# Nanobody design against Hexamita inflata frataxin

Target, frataxin from Hexamita inflata: MNSHVCKCEPFTAIADKCLEEVTKYIDKKLPDAETKESHGVFAFKTDAGEFVLNRQVPEKQMWLSSPVSGPSHFDYVQNRFYEKNKKIGLSELLEKEIDQILKQ

Starting nanobody: DVQLVESGGGLVQPGGSLRLSCAASESISNIILLAWYRQGPGEQRELVAVITDEGKTDYADSVKGRFTISRDNAKNMVYLLMSNLRPEDTAVYYCNRESRDPWGQGTQVTVSS

Predicted structure:
Amino acid sequence: MNSHVCKCEPFTAIADKCLEEVTKYIDKKLPDAETKESHGVFAFKTDAGEFVLNRQVPEKQMWLSSPVSGPSHFDYVQNRFYEKNKKIGLSELLEKEIDQILKQ
Amino acid sequence: DVQLVESGGGLVQPGGSLRLSCAASESISNIILLAWYRQGPGEQRELVAVITDEGKTDYADSVKGRFTISRDNAKNMVYLLMSNLRPEDTAVYYCNRESRDPWGQGTQVTVSS
């Protein structure tokens, strides 16, 4: 077989695990929040509005629509999703914004 | 399964405008995310724009400010209004609901003088 085999996991597997982890975090942190799920998409509602997290396979990115900070595009680098322009990881951004919403 | 069929492509001069349509076979009201993608000659398919069920939009940097995605849930339609078109926008454009198989036939947009 003459194919070049990459030892990294397929992006879809990494992204779907990320969606699962975010879902579990939101279920724990906001147990009463209305949530919606579809293949490759997770949405949840807060007092600030709707968050939508989705995988974008062609871009190898996670995309977030946040009612707090607007749109963000996260690359997978060093085993985490990172937004280079905002200099923040996906988990860090969500924790910060959810904590901010909960203070209100 | 919802089927999505693209149309409205064509030949257009640089600086021109075109509106692409995507007709859904079923209601799109509960589809959380709909998107347009494109694939240029010899290139990988790339994301162009997304729209959520509540109407929030996001765009690839290459088209921001020139393209507008919209949805009409009553007509089960998704649109891409393309303005100030450039030769690098030449591609087959696809509508899809989570970047998943199967993909439609797409609609060809060619920007050439």
């Amino acid at each position: 077989m003459n194919s070049h085999v990459c030892k990294c996991e397929p992006f879809t597997a990494i992204a779907d695990k990320c969606l699962e982890e975010v879902t579990k975090y939101i279920d724990k942190k906001l147990p009463d929040a209305e949530t919606k799920e579809s293949h490759g998409v997770f949405a949840f509602k807060t007092d600030a509005g709707e968050f939508v997290l989705n995988r974008q396979v062609p871009e190898k990115q996670m995309w977030l629509s946040s009612p707090v900070s607007g749109p963000s595009h996260f690359d997978y680098v060093q085993n985490r999703f990172y937004e280079k322009n905002k200099k923040i990881g996906l988990s860090e951004l969500l924790e910060k914004e959810i904590d901010q919403i909960l203070k209100q | 399964d919802v089927q999505l069929v693209e149309s409205g492509g064509g030949l257009v001069q640089p600086g021109g405008s075109l509106r692409l349509s995507c007709a859904a076979s079923e209601s799109i009201s509960n589809i959380i995310l709909l998107a347009w993608y494109r694939q240029g000659p010899g290139e990988q398919r790339e994301l162009v724009a997304v729209i959520t069920d509540e109407g929030k939009t996001d765009y690839a940097d290459s088209v921001k400010g020139r393209f507008t995605i919209s949805r009409d849930n009553a007509k089960n339609m998704v649109y891409l209004l393309m303005s100030n078109l450039r030769p690098e926008d030449t591609a087959v454009y696809y509508c899809n609901r989570e970047s998943r198989d199967p993909w439609g036939q797409g609609t060809q947009v060619t920007v050439s003088s």

The site covers the target's strands from K36 to H73, including the H39 loop and the helical V57–E59 segment. All three CDRs and part of the framework make contact. Numbering is sequential along each chain, without an antibody scheme.

All structures and binding effects described here are predicted rather than measured. Each mutant is compared with the reference, the best design so far, and its mutations are carried forward only if it becomes the new reference.

## 1. I32->N and V50->W

Computed binding goes down sharply. In the reference, I32 in CDR1 lies against target K36, E37 and V41, and V50 in CDR2 meets target W63. The mutant has no reliable pose, so its contacts are unknown. Lost hydrophobic packing at 32 or crowding at 50 could be responsible.

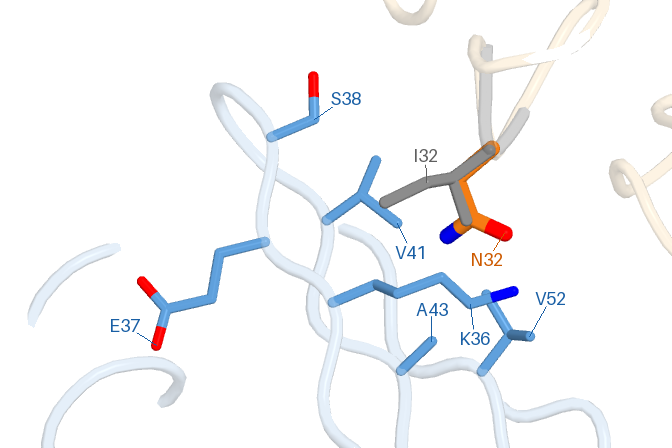
I32->N near target K36, E37 and V41, with the mutant overlaid on the reference pose, the old side chain gray, the new one orange and target residues blue. The close-ups each come from a single predicted structure, whose polar contacts are dashed; the discussion ignores those that don't recur across predictions.

## 2. E98->Q and S99->D

This CDR3 pair comes out ahead in the prediction and becomes the reference. Q98 stays against target H39 and V41 but trades a hydrogen bond with S38 for bonds to Q56 and the R55 backbone. Unlike carboxylate, an amide can donate hydrogen bonds, which may help. D99 rests on target P58, which serine only grazed. Neither mutation can be credited alone.

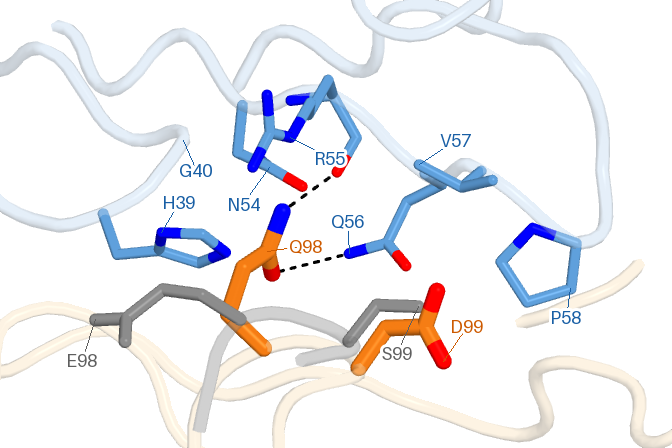
E98->Q and S99->D with target H39, R55, Q56 and P58.

## 3. D53->G and Y59->D

The mutant ranks much worse. D53 in CDR2 forms a salt bridge with target K36, whereas glycine makes no lasting contact. Binder I32 also shifts from target E37 to S38. Position 59 only skims target W63 and H73 either way, so the lost bridge is the more visible suspect, though aspartate might disturb the nanobody's own packing.

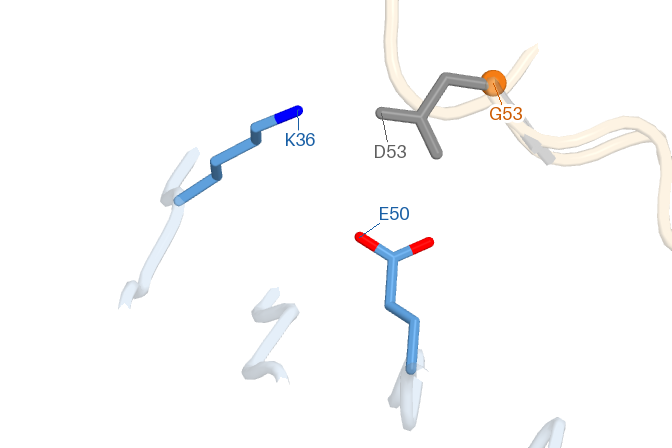
D53->G with target K36 and E50.

## 4. K56->M

Predicted affinity is higher, and M56 joins the reference. The CDR2 lysine hardly reaches target S65, while methionine settles against S65 and S66. A flexible, uncharged side chain probably lies on this surface more easily because it has no charge to desolvate.

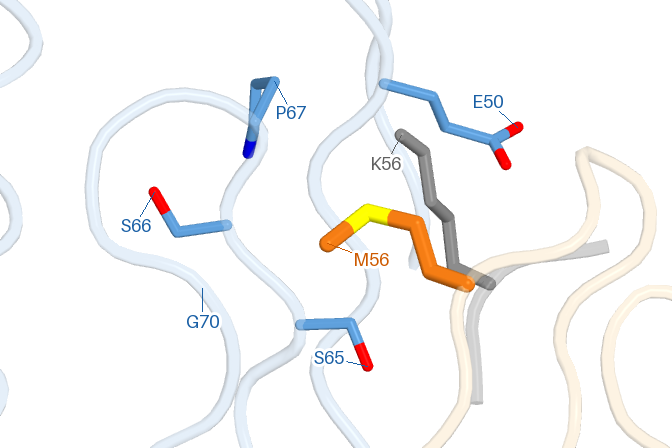
K56->M with target S65, S66 and P67.

## 5. I32->V and R100->K

The calculation disfavors this pair. The shorter V32 keeps target K36, V41 and V52 but loses E37. In CDR3, lysine sits against target H39 as arginine did. Framework Y37 also loses its hold on target Q56 and P58, and binder Q98 its hydrogen bond to the G40 backbone. These conservative changes appear to loosen the wider interface.

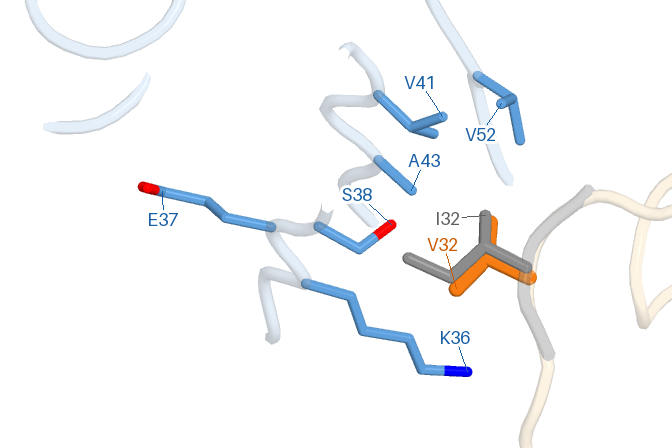
I32->V with target K36, E37, V41 and V52.

## 6. D53->N and E54->D

The mutant falls far behind in the prediction. The CDR2 salt bridges, D53 to target K36 and E54 to target K45, both disappear, and binder I32 loses target E37. Asparagine lacks the charge, and D54 seems too short to reach K45 while remaining near the like-charged target E50.

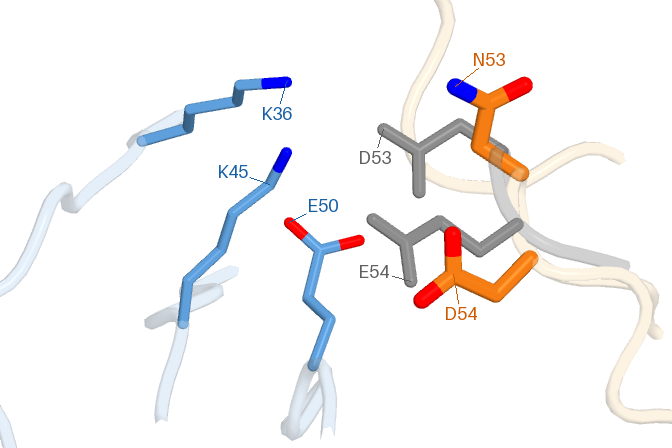
D53->N and E54->D with target K36, K45 and E50.

## 7. M56->F and R100->K

Computed binding is essentially unchanged, so the reference stands. F56 keeps target S65 but not S66, and K100 still meets target H39. Unless their effects cancel, both mutations are tolerated, which points toward I32->V as the costly change in mutant 5.

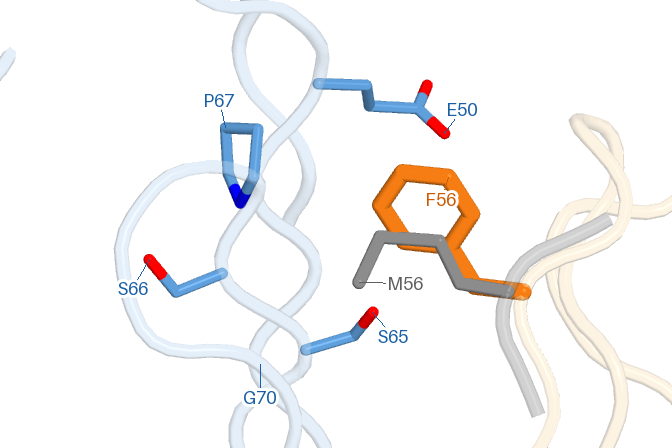
M56->F with target S65, S66 and P67.

## 8. D53->E and R100->G

This combination ranks worse. E53 preserves the bridge to target K36 but presses against the acidic target E50, and G100 gives up target H39. Binder D99 gains H39 and a salt bridge to target R55, yet framework Y37 loses target Q56 and P58, and L47 loses target E59. Keeping the charge at 53 does not suffice here, though either mutation could be at fault.

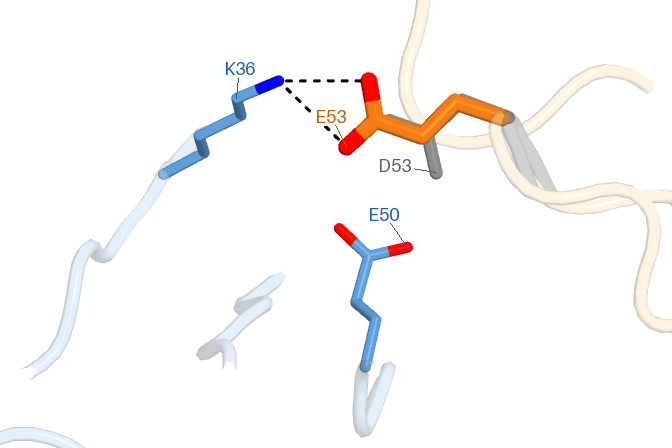
D53->E with target K36 and E50.

## 9. D53->K

Predicted affinity is lower. A positive charge now faces target K36 in place of the salt bridge. Binder I32 loses target E37, and Q98 its bond to the target G40 backbone. This single mutation supports an acid at 53, despite nearby target E50. Its penalty is smaller than those of mutants 3 and 6, hinting that their second mutations also matter.

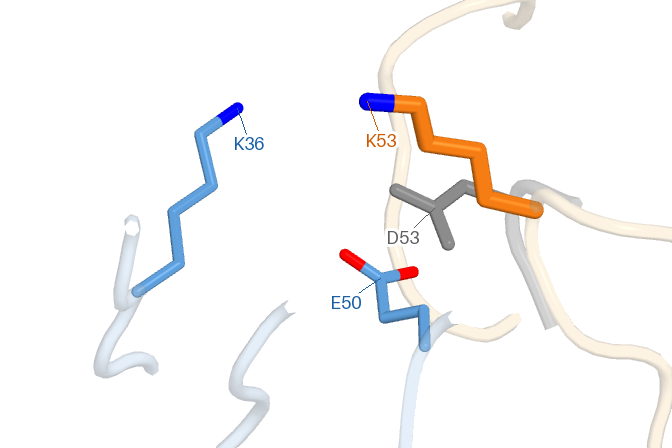
D53->K with target K36 and E50.

## 10. E54->Y and R97->W

Computed binding goes down. Y54 still lies against target E50 but cannot form a salt bridge with K45. In CDR3, R97 only brushes target S38, and tryptophan finds no stable partner. Binder D99 also leaves target P58. The aromatic rings apparently add nothing to offset these losses.

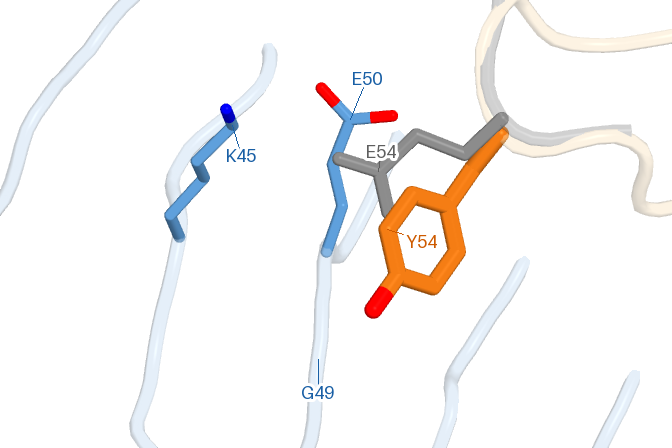
E54->Y with target K45 and E50.

## 11. T52->Y and R100->Y

The calculation favors this mutant, making it the reference. In CDR2, Y52 keeps threonine's contact with target V52, extends to S65 and hydrogen-bonds to N54. Y100 retains target H39. Binder M56 loses target S65, while D99 moves from target P58 to V57, bonding to its backbone and forming a salt bridge with R55. Tyrosine's reach and hydroxyl plausibly suit position 52, but the gain belongs to the pair.

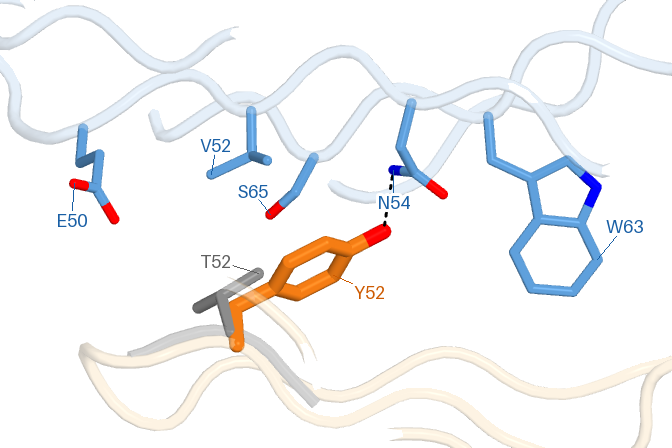
T52->Y with target V52, N54, W63 and S65.

## 12. D99->A

The alanine mutant comes out behind in the prediction. It rests on target P58 and forfeits both the R55 salt bridge and the hydrogen bond to the V57 backbone. The carboxylate therefore appears to contribute more than simple packing can.

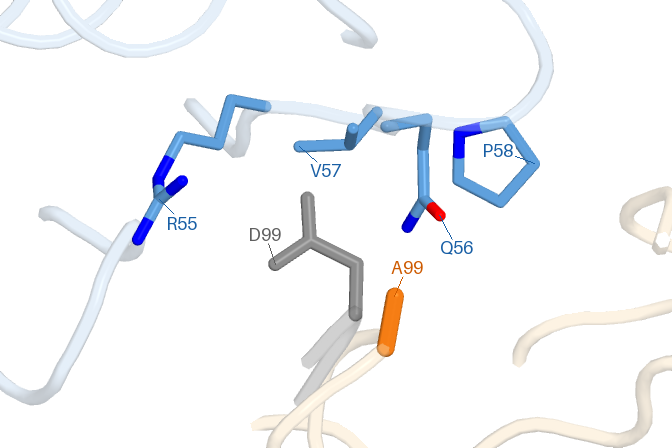
D99->A with target R55, V57 and P58.

## 13. E54->R and Y59->I

This pair ranks worse. R54 remains against target E50 but replaces attraction to target K45 with likely repulsion. I59 just skims target H73 and loses tyrosine's faint contact with W63. As with D54 and Y54, a lost K45 bridge accompanies the decline, although each of those mutants also carries another mutation.

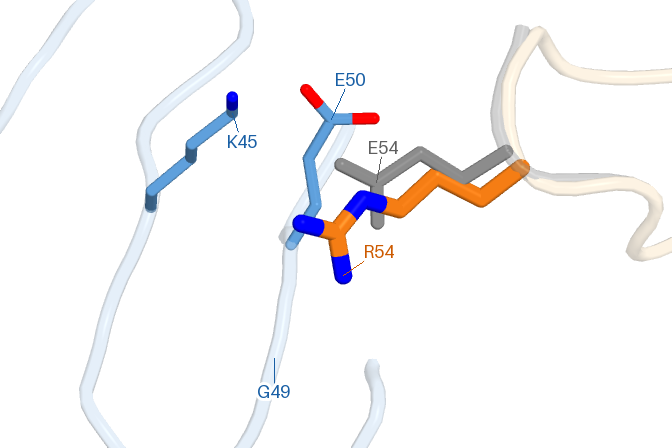
E54->R with target K45 and E50.

## 14. L33->F

Predicted affinity is much lower. L33 in CDR1 sits against target N54, whereas phenylalanine contacts target V41 instead. The larger, rigid ring probably cannot fit the space leucine occupies, though this shift alone hardly explains so large a drop.

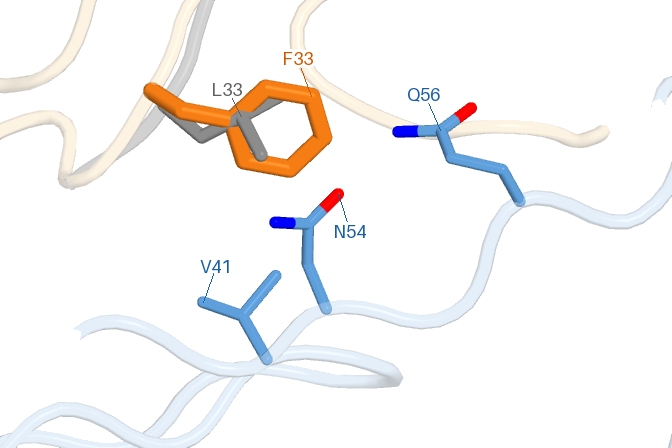
L33->F with target V41, N54 and Q56.

## 15. V50->P and D58->G

The calculation strongly disfavors this CDR2 pair. D58 lies against target W63, P71 and H73 and hydrogen-bonds to H73, while glycine keeps only a marginal contact with W63. P50 still meets target W63, but proline may distort the binder's strand. Both changes could contribute.

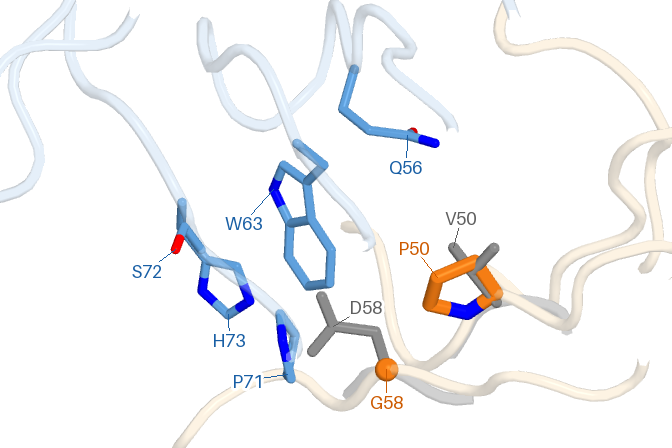
V50->P and D58->G with target W63, P71 and H73.

## 16. D99->S

Computed binding goes down steeply. Restoring the original serine removes the salt bridge to target R55 and the bond to the V57 backbone, leaving a glancing contact with P58. A small polar group apparently cannot replace the acid. Serine fares worse than alanine, perhaps because it also packs less well on P58.

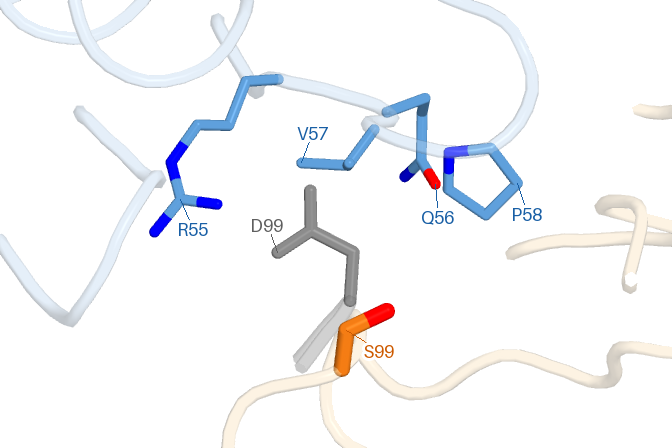
D99->S with target R55, V57 and P58.

## The final design

Mutant 11 is the best overall, carrying T52->Y, K56->M, E98->Q, S99->D and R100->Y. It ranks far better than the starting nanobody and has a confidently predicted interface.

Final sequence: DVQLVESGGGLVQPGGSLRLSCAASESISNIILLAWYRQGPGEQRELVAVIYDEGMTDYADSVKGRFTISRDNAKNMVYLLMSNLRPEDTAVYYCNRQDYDPWGQGTQVTVSS

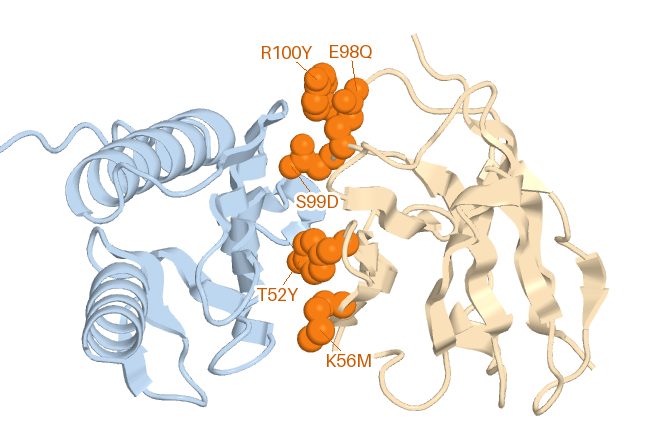
The final complex, with the target pale blue, the binder pale orange and side chains that differ from the start as orange spheres.

## What the predictions favor

The predictions favor binder acids facing the target's basic residues: D53 at K36, E54 at K45 and D99 at R55. Single mutations support D53 and D99, while the case for E54 rests on pairs. Removing or reversing these charges, or shortening E54, is best avoided.

Aliphatic side chains are favored at binder I32, over target K36, E37, V41 and V52, and at L33, against target N54, where phenylalanine is strongly disfavored. Binder V50 and D58 cover target W63, with D58 also bonding to H73. Mutants that replace them with tryptophan, proline or glycine rank far worse, though always in pairs. Framework Y37 and L47, both unmutated, hold the target's Q56–E59 stretch.

The best design places tyrosine at binder 52 to reach target N54 and S65, and keeps glutamine at 98, although neither is tested alone. Methionine is favored over lysine at binder 56, and phenylalanine appears tolerated there. Binder position 100 looks more flexible, with arginine, lysine and tyrosine all able to lie against target H39, a contact that glycine loses.